Mutating a minibinder against a Saccharopolyspora ribonucleoside-diphosphate reductase

The target was this ribonucleoside-diphosphate reductase sequence from Saccharopolyspora, possibly a single domain: MKRSDRSGSVGIAEVTVTPTITRRRLPRVRSGQRISASVGGVDLEVIMDLDNDGQLCDIHLPESGPHGSFQHGMLSAYVSMMSLALRYGAPLEEIVDRFVHTRFEPSGYTDDPDIPRAASVVDYLARRIALDFLPRTRQEMLGIAPGTRAVA

The starting design was this 93-residue minibinder: MPDYLARDEDGELELRATASDEIVRELAEEFKEIIFEAFRRGVSEEQIESLVKAFAFLFGKRPFSFEIKFSKNDVIIISSDGKREEIRLRRKS

Predicted complex (target, then binder):
């Protein structure tokens, strides 16, 4: 039983260079990219907000009307979580790492030639983000970059 | 809501008043809203638990006083700065 600890000392770990949680300010003017895809035969659209440097700063769903389906609820929840993480400064590669391989329906073949199959709409989005916004070496480390890039 | 430890059970919990405490509280409030909305939309408890684990992965390893606990049946407890918030996942009718 380890009750003696330097947890109080570790609770002072913020005196290190380790980053703290910060809240990013989104730029007042943002470019938006609407991405359309089909995963497992189900269409989806996502809006990715970019800052002036072309970096991903937010992600959200267009309003999908009155459907309220279970699948839409799940997608909405995960996209909201990604948005929260982006806005509070989580590193993009950690966000991708957390959500890639997330499995739920719909899943299967996609119409995105860069991502032939996905385990869920969230797995697809994580892979799309990685391909568009992460350096190739990080894509490879996450198992996302196609072997063609690693071979080339 | 009673104050709550953010660490081990040995009473070595240490609350830290830092500039980030307000930001941590804002983060926790936004996260709570995500979870409540998912619950209202009928997202399964399994998937809500996955979202909580994602939150803990992304934010719980940072040096700040913040804790998320799973109750195995119905409650996710978020505590920071001695404040405790409960998120109830069980259907109440």

The site was mostly helical. Target residues M74, Y78, M81, L84 and Y88 formed a hydrophobic surface, bordered by the charged R23, R87, E94 and R98. The binder laid two helices across it, the first presenting L27, F31 and I34, and the second L51, A54, F55 and F59. All structures and binding effects here were computed, not measured. Each trial mutated the parent, meaning the best design up to that point.

1. With D10E/G42M/A54D, computed binding went down sharply. The two loop positions had hardly any contact with the target, but A54, in the second helix, had rested against target R98 and F99. Aspartate added a salt bridge to target R98 and a hydrogen bond to Y78, yet the binder shifted and its Q47 lost a hydrogen bond to that same tyrosine. Burying a charge beside target M81 and F99 may have cost more than the new bonds repaid.

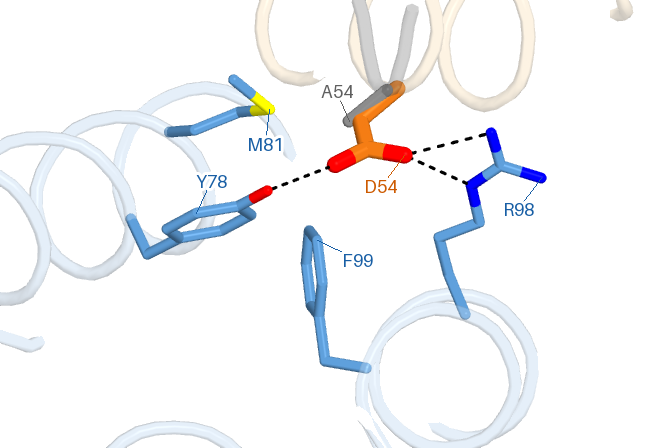
Binder mutation A54D, with the old side chain gray, the new one orange, and target Y78, M81, R98 and F99 blue. In every panel, a dashed line is a polar contact in that particular model; only those that persist from model to model count as bonds in the text.

2. E26L/E30K/F31Y, all in the first helix, also sent computed binding far down. In the parent, E26 and E30 had formed salt bridges with target R23 and R87, while F31 lay against target M81 and L84. The variant could not be placed reliably. Removing both acids and facing an arginine with lysine was a plausible cause, though the added hydroxyl could have contributed.

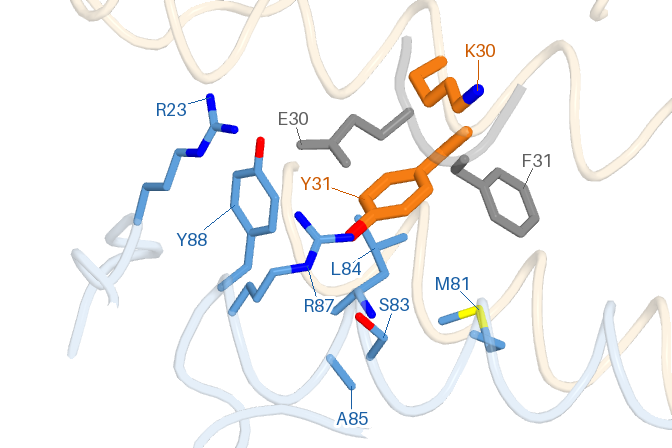
F31Y and E30K overlaid on the parent's pose, with target residues including M81, L84, R87 and Y88.

3. K61G/R62K/F64H left computed binding about level, and the parent stayed. In this binder loop, K61 and R62 had only grazed the region around target E94, and F64 had leaned on target I21. None of the replacements held a steady contact, which suggested that these side chains had contributed little.

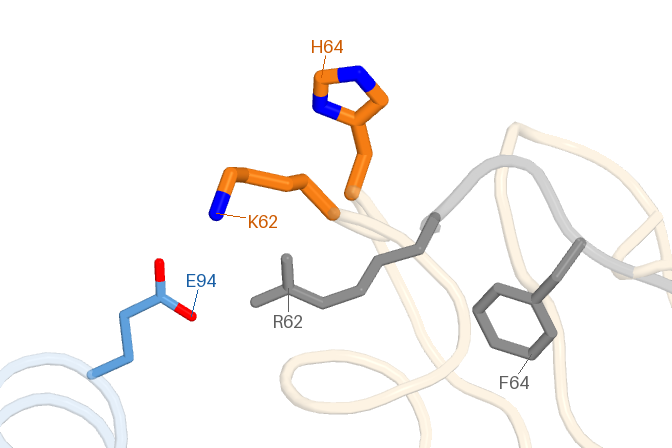
R62K and F64H near target E94, with the parent superimposed on the new pose.

4. Computed binding went down with R16Y/L27P/R84I. Binder L27 had reached target I21, L84 and Y88, whereas proline kept only Y88. Proline tends to distort helices, which could explain why the neighboring E26 lost its salt bridge to target R23. Binder position 16 also let go of target I12, while position 84, on a strand, had no stable contact either way.

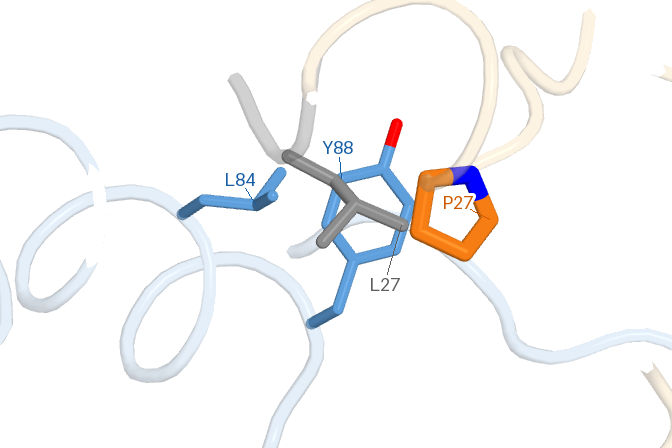
L27P beside target L84 and Y88, with the parent superimposed on the new pose.

5. R16E/E26L/L51I brought computed binding down steeply. Binder R16 had touched target I12, E26 had paired with target R23, and L51 had sat among target A77, Y78 and M81. No dependable structure emerged to show the new contacts. The missing acid and a poorer fit of beta-branched isoleucine were both possible causes.

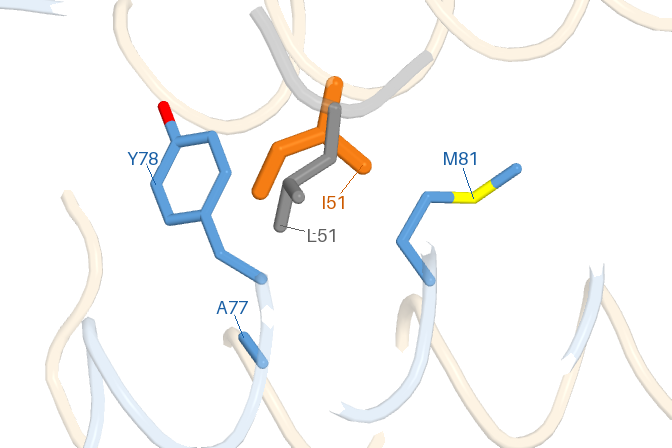
L51I overlaid on the parent's pose, with target A77, Y78 and M81.

6. With L27Y/A38L/F55L, computed binding again went far down. The mutations enlarged L27, which faced target I21, L84 and Y88, and A38, which skimmed target A77. They also shrank F55, which covered target M81 and L84. The variant's placement was uncertain, so crowding under one helix and a gap under the other remained a conjecture.

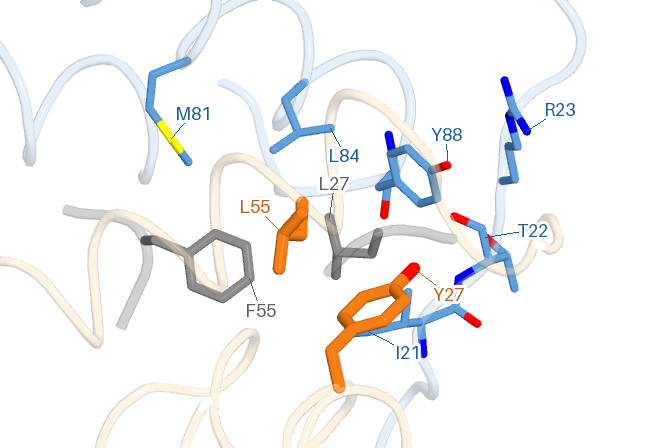
L27Y and F55L overlaid on the parent's pose, with target residues including I21, M81, L84 and Y88.

7. After D10Y/R16K/I34V, computed binding was essentially unchanged, and the mutations were not kept. Valine in the first helix still met target S80 but no longer reached L84. Neither new loop residue held on to the target, so the contact with its I12 disappeared. Both lost contacts appeared dispensable in this combination.

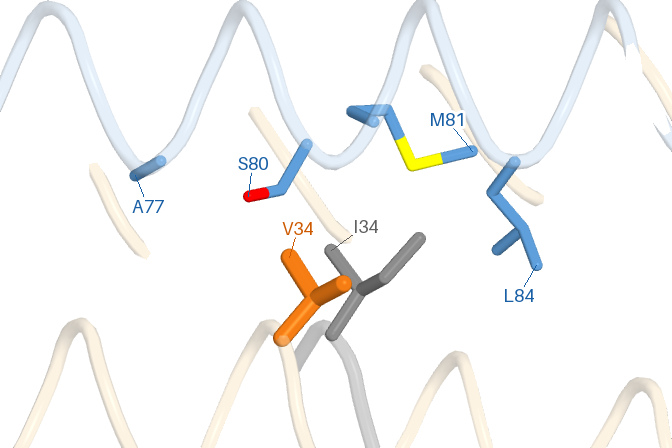
I34V with target A77, S80, M81 and L84.

8. R7Q/I23T/L51V took computed binding down. Binder position 7 made no lasting contact before or after. Threonine at 23 kept target I21 but gave up T22 and Y88, and valine at 51 lost target A77. The binder shifted, and its Q47 and S50 both lost their hydrogen bonds to target Y78. Smaller side chains may have seated both helices less snugly.

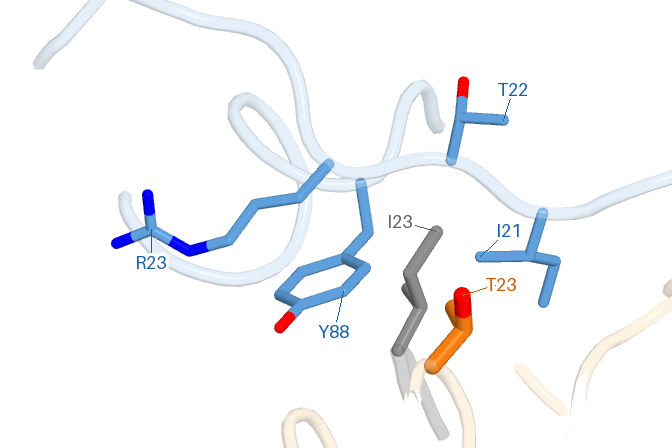
I23T with target I21, T22, R23 and Y88.

9. Computed binding went down a long way with S20R/E26K/A38Y. Binder S20 had no steady partner, E26 had paired with target R23, and A38 had just brushed target A77. The prediction gave no trustworthy arrangement, but lysine could have repelled the arginine, and tyrosine may have been too bulky at 38, as leucine may have been earlier.

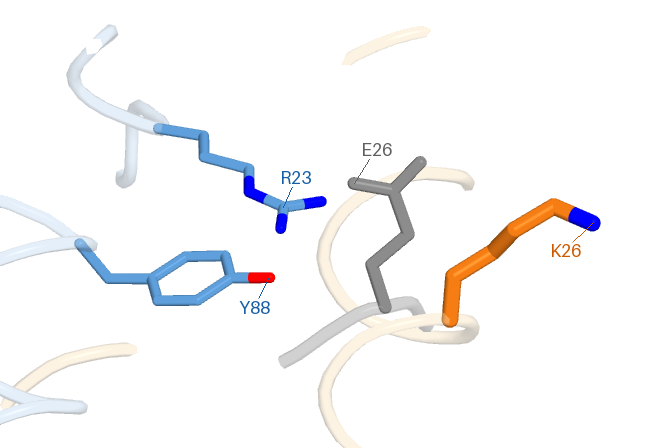
E26K overlaid on the parent's pose, with target R23 and Y88.

10. With Q47H/S50N/K53E, all in the second helix, computed binding went up, and this variant became the parent. Histidine preserved glutamine's contact with target M74 and its hydrogen bond to Y78, and added packing against Y78 and F104. Asparagine kept serine's hydrogen bond to target Y78 and also bonded to R98, partly through backbone. Position 53 only grazed that arginine in either form, and binder V43 slipped off target M74. A ring among aromatics and a longer polar reach probably helped, although no mutation was tested alone.

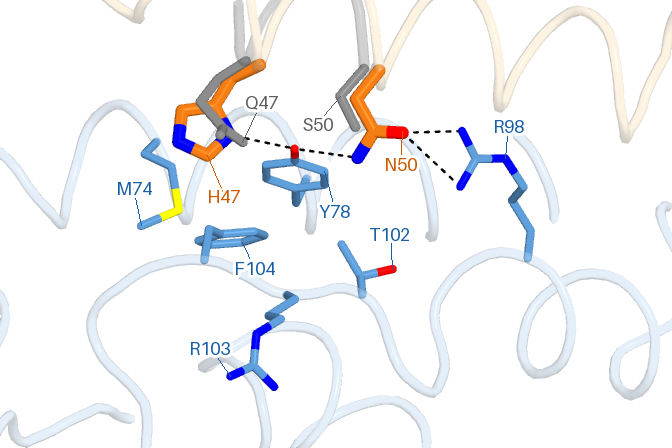
Q47H and S50N with target residues including M74, Y78, R98 and F104.

11. E30Y/F31Q/L58Q drove computed binding far down from the new parent. The mutations removed the acid that paired with target R87, and put polar amides where F31 had covered target M81 and L84 and where L58 had met target E94 and I95. Lost charge pairing and hydrophobic cover were reasonable suspects, but there was no reliable complex to inspect.

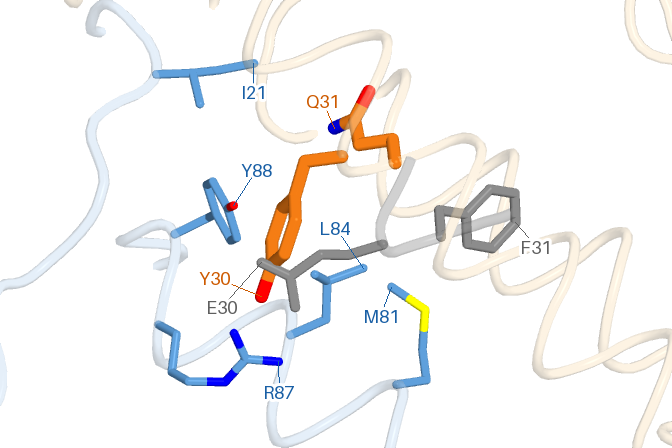
E30Y and F31Q overlaid on the parent's pose, with target I21, M81, L84, R87 and Y88.

12. For I23K/L51M/F55Y, computed binding went down heavily. Binder I23 had lain against target I21, T22 and Y88, while L51 and F55 both pressed on target M81. The new contacts could not be established. A charge, a longer chain or a hydroxyl might each have disturbed this largely nonpolar packing.

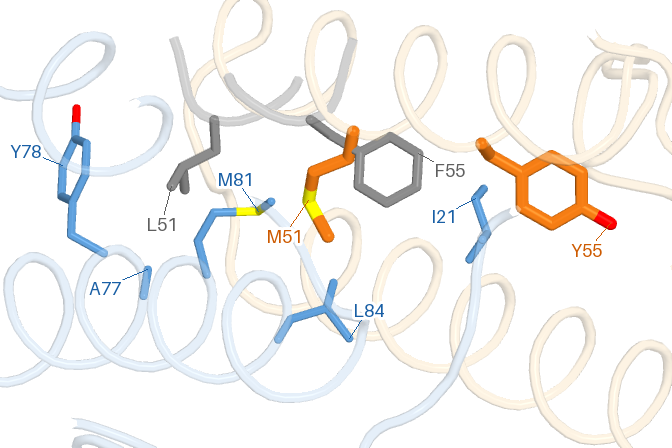
L51M and F55Y overlaid on the parent's pose, with target I21, A77, Y78, M81 and L84.

13. F57Y/L58H/K61Y likewise pushed computed binding far down. In this parent, all three binder residues had met target E94: F57 also lay along R98, L58 also touched I95, and K61 formed a salt bridge. The variant had no credible placement. As in trial 11, a more polar residue had replaced L58, which hinted at a need for hydrophobicity there without isolating it.

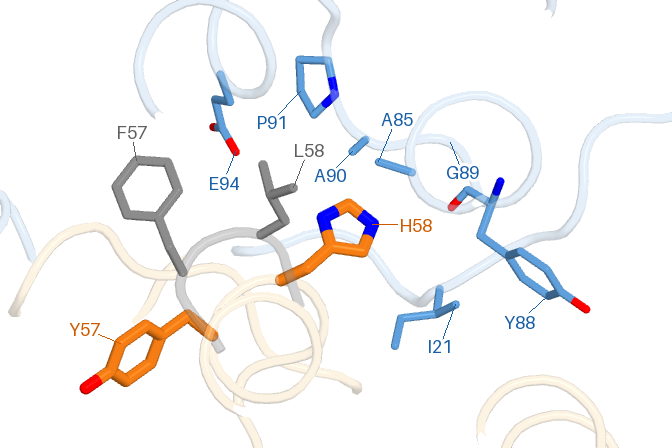
L58H and F57Y overlaid on the parent's pose, with target residues including A85, Y88, A90 and E94.

14. With L13F/S44P/F57D, computed binding went up, and all three mutations passed into the parent. Aspartate at 57 gave up phenylalanine's packing with target E94 but stayed against R98 and formed a salt bridge to it. In the loop before the second helix, proline reached target F70, where serine had made no steady contact. Binder V43 regained target M74, binder I23 lost target I21, and position 13 remained without a regular partner. The charge pair, the loop packing or both could have supplied the gain.

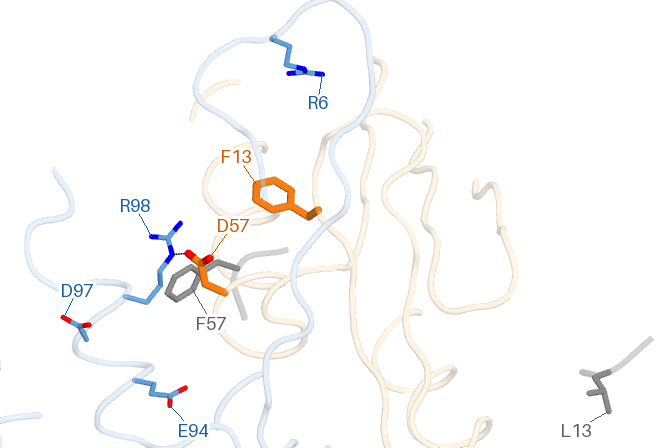
F57D and L13F with target R6, E94, D97 and R98.

15. Computed binding went down with I23E/F31A/D57E. Glutamate at 57 preserved the salt bridge to target R98, so the first helix seemed the likelier source of the loss. There, position 23 traded target Y88 for T22, and alanine scarcely reached target L84, where phenylalanine had covered both M81 and L84. Binder R62 picked up target I21, evidently without making up the difference.

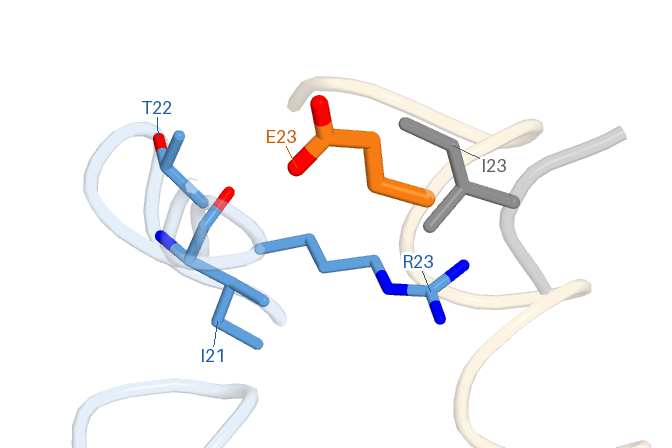
I23E near target I21, T22 and R23, with the parent superimposed on the new pose.

16. L27N/V43I/D57S sent computed binding sharply down. Asparagine at 27 retained target Y88 but lost L84, and serine at 57 made only glancing contact with target R98, with no salt bridge. Isoleucine at 43 added target G73 to its contact with M74. The lost hydrophobic packing and charge pair probably outweighed that addition.

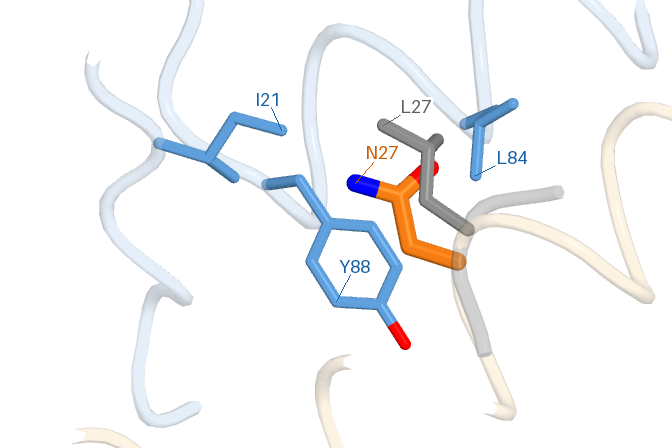
L27N with target I21, L84 and Y88.

The best design overall came from trial 14 and carried L13F/S44P/Q47H/S50N/K53E/F57D. Its computed binding was far above that of the starting design, and its interface was predicted with confidence.

Its sequence was: MPDYLARDEDGEFELRATASDEIVRELAEEFKEIIFEAFRRGVPEEHIENLVEAFADLFGKRPFSFEIKFSKNDVIIISSDGKREEIRLRRKS

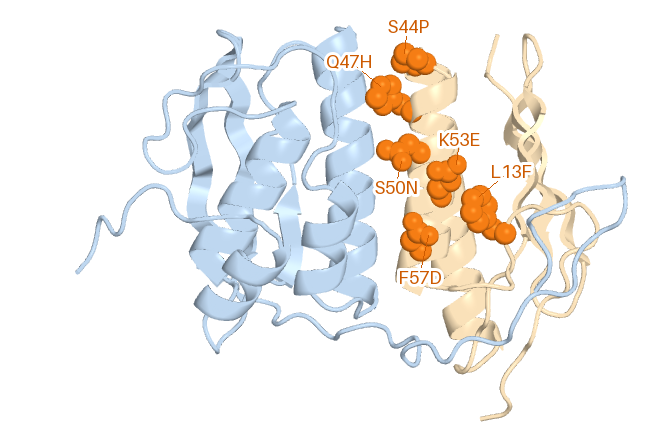
The whole final complex, with the target pale blue, the binder pale orange, and side chains that differ from the start as orange spheres.

So what did this target want? Because mutations always came in groups, the preferences at single positions remained inferences. The predictions favored a hydrophobic center, with binder L27, F31, L51 and F55 covering target Y78, M81, L84 and Y88. Beside them sat a small A54, a nonpolar L58, and F59, which was never varied.

Around that center, the predictions favored acids facing the target's arginines: binder E26 with R23, binder E30 with R87, and binder D57 with R98. They also favored proline at 44 against target F70, histidine at 47 against target Y78 and F104, and asparagine at 50 linking target Y78 and R98. The binder's loop positions 10, 16, 61, 62 and 64 looked more forgiving, at least in the starting design.

The changes to avoid, by these predictions, were removing those acids, putting proline in the first helix, adding bulk at 38, and shrinking, reshaping or adding polarity to the central side chains. Even an acid near target R98 seemed to depend on its placement: it accompanied higher computed binding at binder position 57, and much lower computed binding at 54, beside the hydrophobic center.